The target is holo-[acyl-carrier-protein] synthase from a Thermotogota bacterium: MSGQIKGLGVDIARIERFDARMAERFLTEREREEYSSFTCEKRRKEYLAGHWAAKEAFVKALGTGFGKISPKDIEVVYDQKGVPFVIFRGESLAGKSLVSISHDGDYVVAVVVLTDDVMKM

The starting design is an 81-residue minibinder: DDDDNIVRIAISGDNGSEKEAEINIPALTPEDVDELKEIVIAIMREIYPEIGGDDEAILQRILDDIADIFKRIAEEVARAN

Folding the sequences together gives this model.
């Protein structure tokens, strides 16, 4: 990660509160395809909760919240090692940001760290 | 100017609580990353002030995950210097 840290966002979500209708509201097309590939309901809810929390943490780190930025502007993607990163409006933020998503019981925590390279976009 | 060194912190819990903080870090060192971590932990405990039973274990796991993330951040800061 290059650049100076400028924003840090954290969001905690309950996995139980997520269902399939929410997937259509905030997941991108690519995320929905990945979501649909899971057969286990618990795994589907974890995916939804994790991606929601990451998108919330992202806009908190930016300092904007949702509004001009919609949840579908933010795509959470995993590299070959399974490490998440964000594609924001078609631009990969790998190397300019840090994303972490953790599941523990019925909770998900997401942390997003943004550098000044992202804030300048 | 001091605004170029300000780090914005924003945290929301599943209970609808939200807290924000800003810290002026003129030159981000590994020690400053630890201070950033402690601020995040303090905010988390403000959001979840009553902890017991399974909820305490879950919060501790969340705090451990946050600590691991800050360890990675400190490593990145050390590499950049």
């Amino acid at each position: 990660m290059s650049g100076q840290i400028k924003g840090l966002g954290v969001d905690i979500a309950r996995i139980e509160r997520f269902d399939a209708r929410m997937a259509e509201r905030f997941l991108t097309e690519r995320e929905r395809e990945e979501y649909s590939s899971f057969t286990c309901e618990k795994r589907r809810k974890e995916y939804l909760a994790g991606h929601w929390a990451a998108k919330e943490a992202f806009v908190k780190a930016l300092g904007t919240g949702f509004g001009k930025i919609s949840p579908k502007d933010i795509e959470v993607v995993y590299d070959q090692k399974g490490v998440p990163f964000v594609i924001f409006r078609g631009e990969s933020l790998a190397g300019k940001s840090l994303v972490s998503i953790s599941h523990d019981g019925d909770y998900v925590v997401a942390v997003v760290v943004l550098t000044d390279d992202v804030m300048k976009m | 100017d001091d605004d170029d060194n300000i780090v914005r912190i924003a945290i929301s819990g599943d209970n609808g609580s939200e807290k924000e903080a800003e810290i002026n870090i003129p030159a981000l060192t590994p020690e400053d990353v630890d201070e950033l971590k402690e601020i995040v932990i303090a905010i988390m405990r403000e959001i979840y002030p009553e902890i017991g039973g399974d909820d305490e274990a879950i919060l501790q796991r969340i705090l451990d995950d946050i600590a691991d993330i800050f360890k990675r951040i400190a490593e990145e800061v050390a590499r950049a210097n």

The site is a β-sheet of the target with one edge available for pairing. The binder's first strand forms backbone hydrogen bonds along that edge, to target K6, L8, V10 and I12. Its second helix lies across the face of the sheet, over target L98, S100, S102, Y107, V109, V111 and V113. Around the rim, binder D14, E18 and R61 form salt bridges with target R14, K60 and D104, respectively. All structures and outcomes described here are model predictions, not experimental measurements. Each trial is compared with its parent, the best design up to that point.

The first trial, Y48P/R61K, is predicted to impair binding severely. Binder K61 retains the arginine's salt bridge with target D104. Binder Y48 only grazes target I12, but it belongs to the first helix, where proline removes a backbone hydrogen-bond donor. A distorted helix could explain why contacts with target R14, S102 and V113 disappear elsewhere.

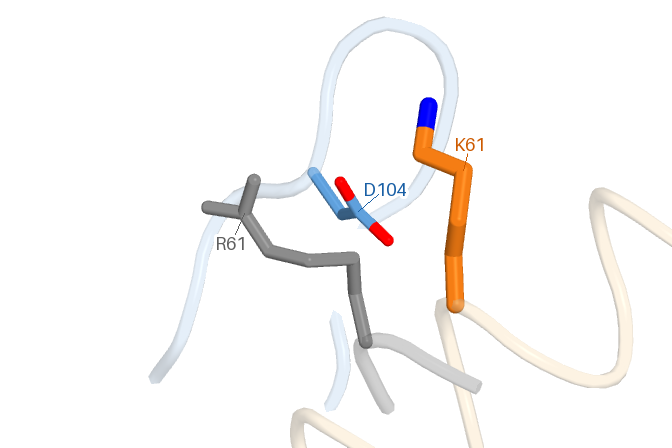
R61K beside target D104, with the old side chain in gray, the new one in orange and the target in blue. In every panel, a dashed line is a polar contact in that particular model; some don't hold up in repeat predictions, and the text doesn't count them.

With D14S/R61K, computed binding is essentially unchanged, and the parent stays. Serine keeps the backbone pairing with target I12 but gives up the salt bridge to target R14, while the lysine touches target D104 without bridging to it. Neither ion pair appears essential, and the tolerance of R61K here points to proline as the main liability in the first trial.

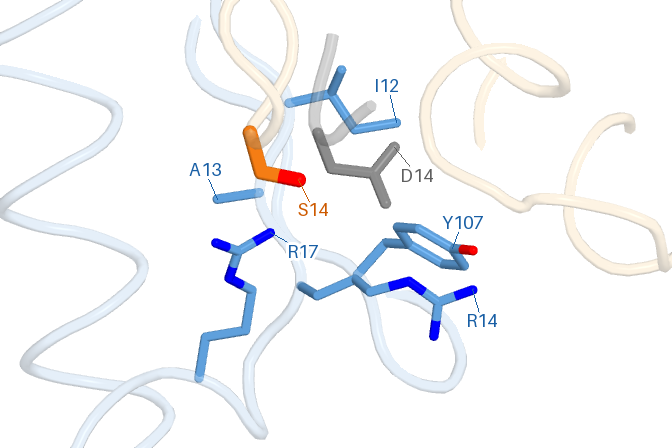
D14S with target I12, A13, R14, R17 and Y107.

D14E/D55A weakens the modelled interaction. The longer glutamate forms salt bridges with both target R14 and R17, but loses the backbone pairing with target I12, which may be worth more than an exposed ion pair. Binder position 55 has no lasting target contact in either form, although an indirect effect remains possible.

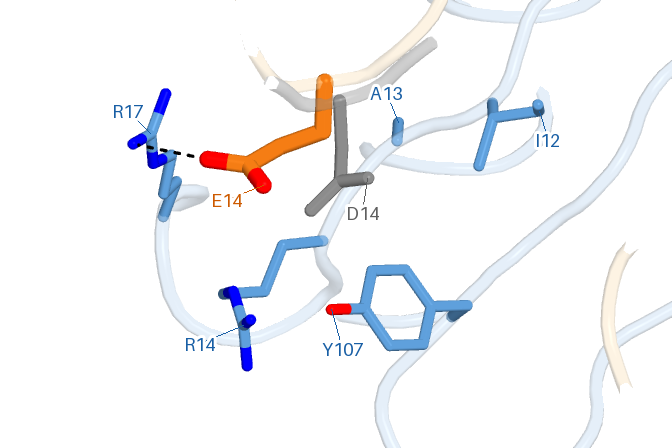
D14E with target I12, A13, R14, R17 and Y107.

Computed binding goes down sharply with D14K/R61T, and the binder can no longer be placed reliably. Lysine would bring a positive charge toward target R14 and R17, and threonine cannot form a salt bridge with target D104. Since losing both original bridges was tolerated earlier, repulsion is a plausible cause, but there are no dependable contacts to confirm it.

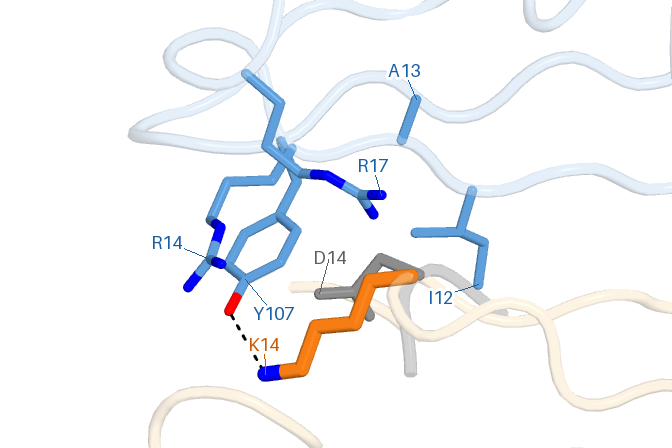
D14K with target I12, A13, R14, R17 and Y107.

Y48F/R72E is about level with the parent by the score and is not adopted. Binder F48 rests against target Y107, whereas E72 loses the arginine's contact with target L98. The two effects may cancel, or both may be small.

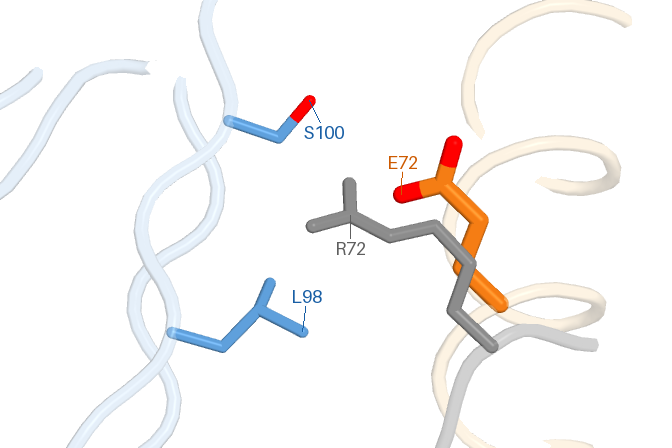
R72E with target L98 and S100.

The replacements I6L/G13E are predicted to impair binding. Binder position 6 brushes target K6 with either side chain. E13 adds bulk and charge near target D11, I12 and Y107 without engaging them firmly, and the neighbouring binder D14 loses its salt bridge. The end of the strand may have little room for glutamate, though the contacts offer only weak evidence.

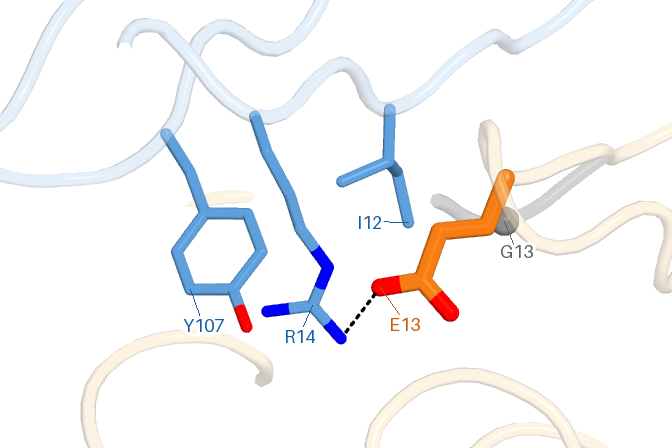
G13E with target I12, R14 and Y107.

For I9V/S12R, the modelled interaction gets weaker. Valine, one carbon smaller than isoleucine, largely withdraws from target L8. Binder R12 preserves the strand pairing and forms salt bridges with target D11 and E56, but also approaches the positive charge of target K60. Either the reduced nonpolar contact or this repulsion could outweigh the new bridges.

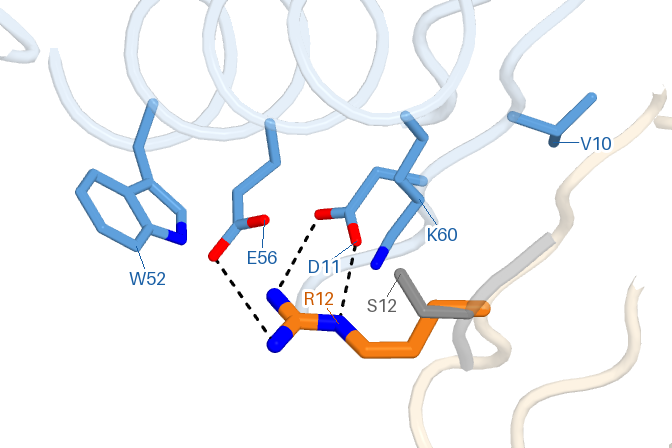
S12R with target V10, D11, W52, E56 and K60.

I11V/I73L is superior by the score and becomes the parent. Binder V11 meets target V10 as isoleucine did. On the second helix, L73 keeps contact with target L98 and exchanges target V113 for I5, while the salt bridge of binder D14 lapses. Leucine's different branching may fit this hydrophobic corner better, but the two replacements are not tested apart.

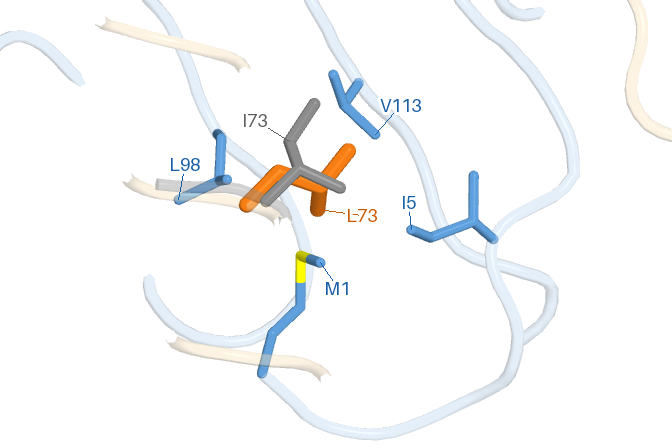
I73L with target M1, I5, L98 and V113.

Computed binding goes down with I25V/D65N. Asparagine removes a negative charge near target D104 and hydrogen-bonds to target S102, both apparently helpful changes. Binder position 25 scarcely reaches target Q4 before or after. The interface contacts do not explain this result.

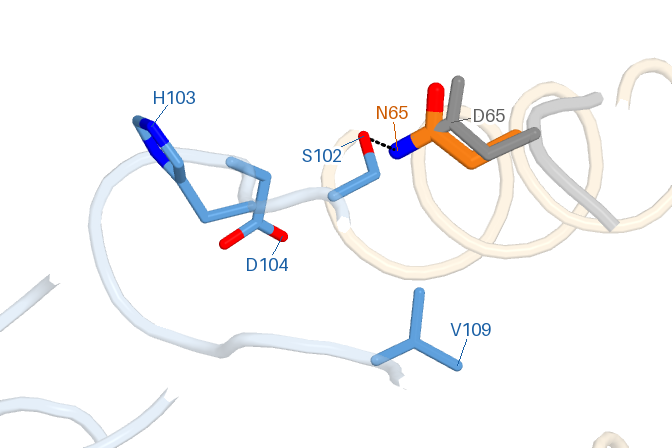
D65N with target S102, H103, D104 and V109.

M44V/I69F is predicted to improve binding, and both replacements are carried forward. Binder V44 maintains the methionine's contact with target I12. Where binder I69 reached target S100 and V111, phenylalanine also covers L98, V99 and V113, and binder R72 gains a hydrogen bond to the backbone of target V99. A broad aromatic ring suits this mostly nonpolar sheet face and is the likelier source of the gain, although a contribution from M44V cannot be excluded.

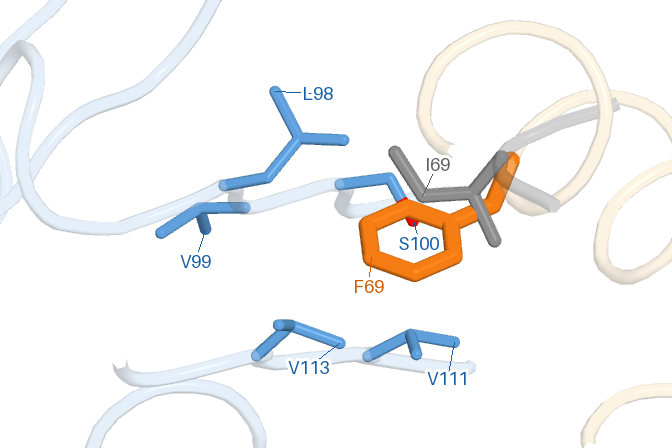
I69F with target L98, V99, S100, V111 and V113.

D3N/R72H leaves the modelled interaction much as it was, so the parent is retained. Binder position 3 bonds to target K6 through a backbone hydrogen bond that survives the replacement. The shorter histidine loses both of the arginine's contacts, with target L98 and V99. Together with the earlier glutamate, this suggests that binder position 72 contributes little.

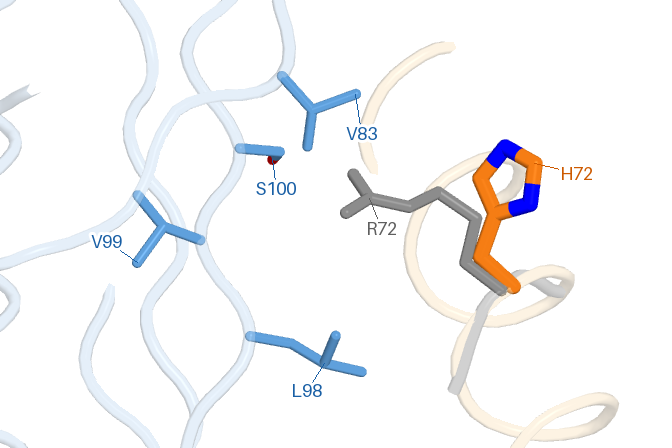
R72H with target V83, L98, V99 and S100.

V11I/F69Q is far inferior by the score. Glutamine abandons the hydrophobic patch covered by the ring and makes only marginal contact with target S100. The binder shifts, and its S12 loses a hydrogen bond to the backbone of target V10. Because binder I11 still meets target V10, as it did in the starting design, the polar side chain at position 69 is the more probable cause.

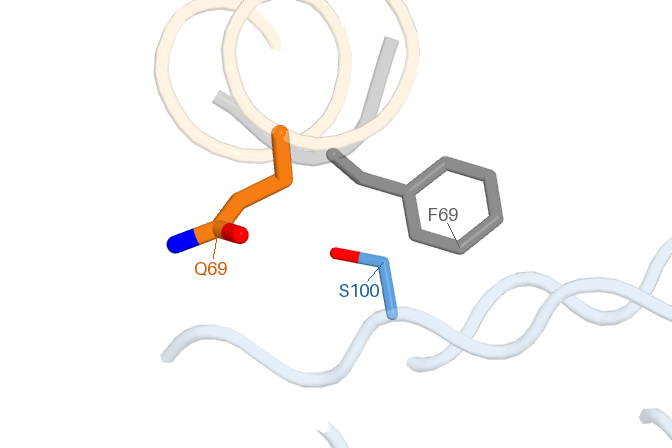
F69Q near target S100, with the old binder superimposed on the new pose.

With V7W/I62A, the modelled interaction becomes much weaker. Tryptophan extends the reach of binder position 7 from target I5 to K6, L8 and V113. Alanine, however, gives up the isoleucine's contacts with target D104 and Y107 and hardly reaches V109. A cavity beneath the helix, crowding by tryptophan, or both may be responsible, and binder F69 and R72 each lose a contact as well.

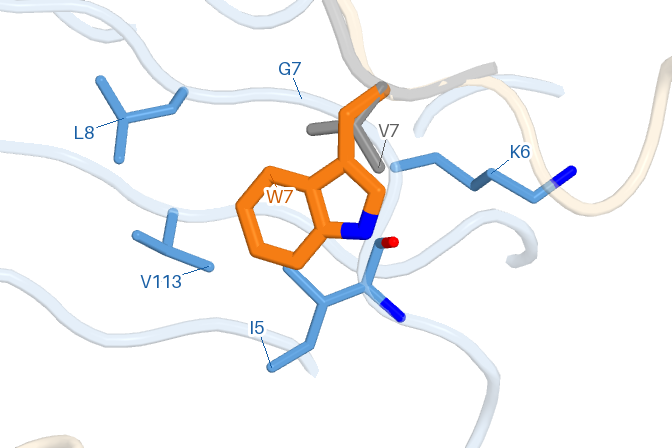
V7W with target I5, K6, G7, L8 and V113.

Computed binding goes up with D14S/A27I, which becomes the new parent. Binder S14 keeps the pairing with target I12, and a backbone hydrogen bond to target R17 takes the place of the parent's salt bridge there. Binder I27 reaches target I5, which alanine did not, taking over that contact from binder L28. D14S was part of a neutral pair earlier, so better burial of target I5 is an attractive explanation, but the background has changed and neither replacement is isolated.

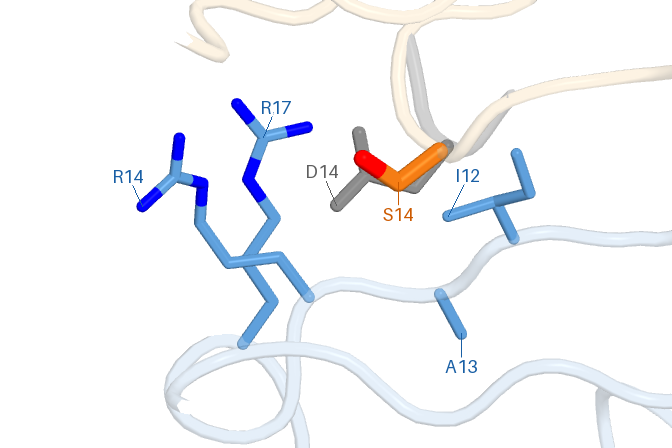
D14S with target I12, A13, R14 and R17.

P30L/E50L is inferior by the score. Neither binder position holds a target contact before or after, yet binder I27 loses target I5 and binder I58 loses target G105. The replacements lie toward opposite ends of the first helix and may act indirectly, by altering how the adjoining loops sit.

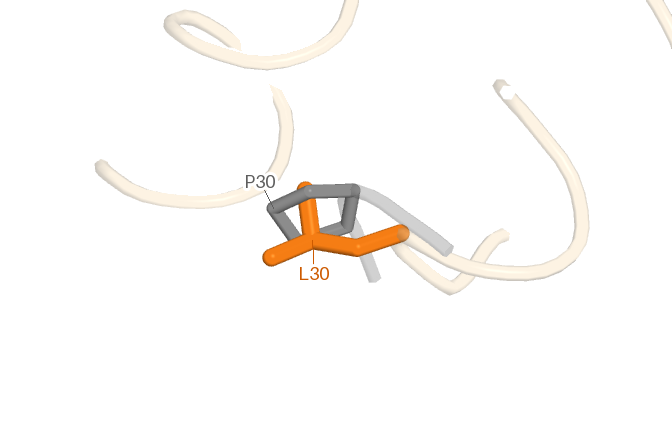
P30L, with no target residue close enough to be drawn.

I51M/E75A makes no appreciable difference to computed binding and is not kept. Methionine preserves the isoleucine's nonpolar contacts with target I12 and Y107, although a backbone hydrogen bond to target R14 is lost. Binder position 75 remains outside the interface.

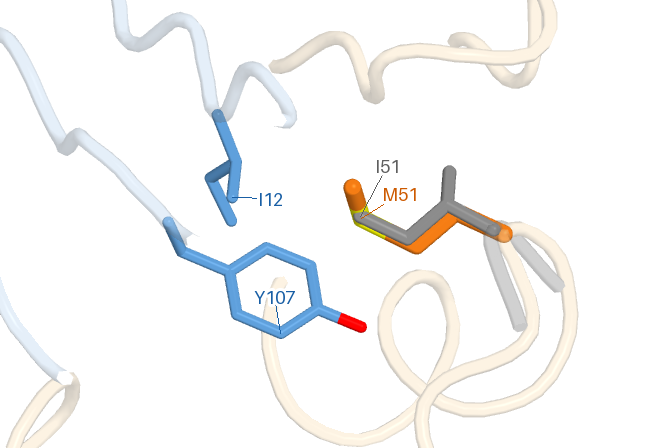
I51M with target I12 and Y107.

I6P/G53V is predicted to impair binding. Both positions touch the target only lightly, but both replacements restrict the backbone. Proline suits a strand poorly, and nearby binder D4 loses its hydrogen bond to target K6. Valine may disfavor a loop shape that glycine allows, consistent with the flanking binder Y48 and I58 losing target Y107 and G105, respectively.

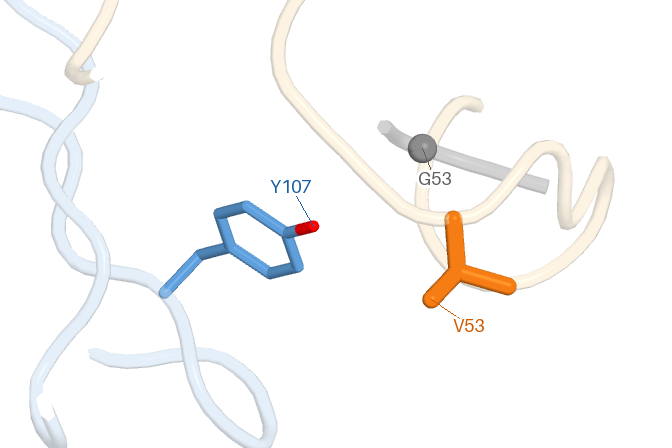
G53V beside target Y107.

The best design overall is therefore the one produced by D14S/A27I, carrying I11V/D14S/A27I/M44V/I69F/I73L relative to the start. Its interface is modelled with confidence, and its predicted binding is much stronger than that of the starting design.

Its sequence is: DDDDNIVRIAVSGSNGSEKEAEINIPILTPEDVDELKEIVIAIVREIYPEIGGDDEAILQRILDDIADFFKRLAEEVARAN

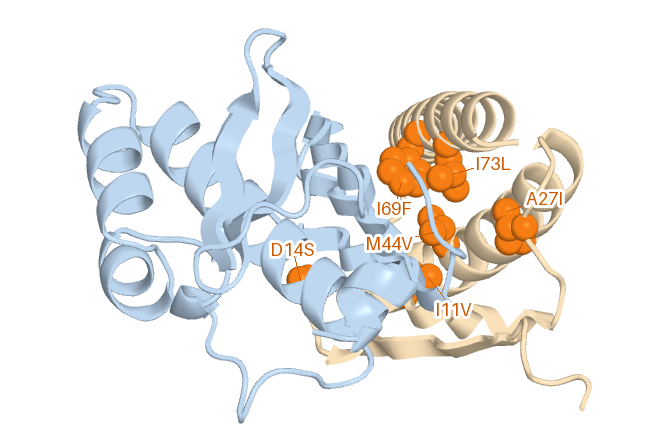
The whole final complex, with the target in pale blue, the binder in pale orange and the side chains that differ from the start as orange spheres.

Against this target, the predictions favor an uninterrupted strand pairing combined with close hydrophobic coverage of the sheet. Binder positions 8, 10, 12 and 14 supply the backbone bonds to target K6, L8, V10 and I12, with small polar side chains serving well at 12 and 14. Branched aliphatic residues at binder positions 7, 9 and 11 meet target I5, L8 and V10. On the second helix, the favored arrangement is phenylalanine at 69 over target L98, V111 and V113, leucine at 73 beside target I5 and L98, and isoleucine at 62 against target Y107 and V109. Binder I27 adds cover for target I5, and nonpolar residues at binder positions 44 and 51 enclose target I12.

Charged contacts at the rim appear more negotiable: binder position 72 tolerates replacement, and additional salt bridges at 12 or 14 come with no predicted gain. Allowing for the fact that every replacement is tested in a pair, the predictions argue against a polar residue at binder position 69, a very small one at 62, great bulk at 7, positive charge near target R14, R17 or K60, proline in the pairing strand or at position 48, and larger residues in place of glycines 13 and 53.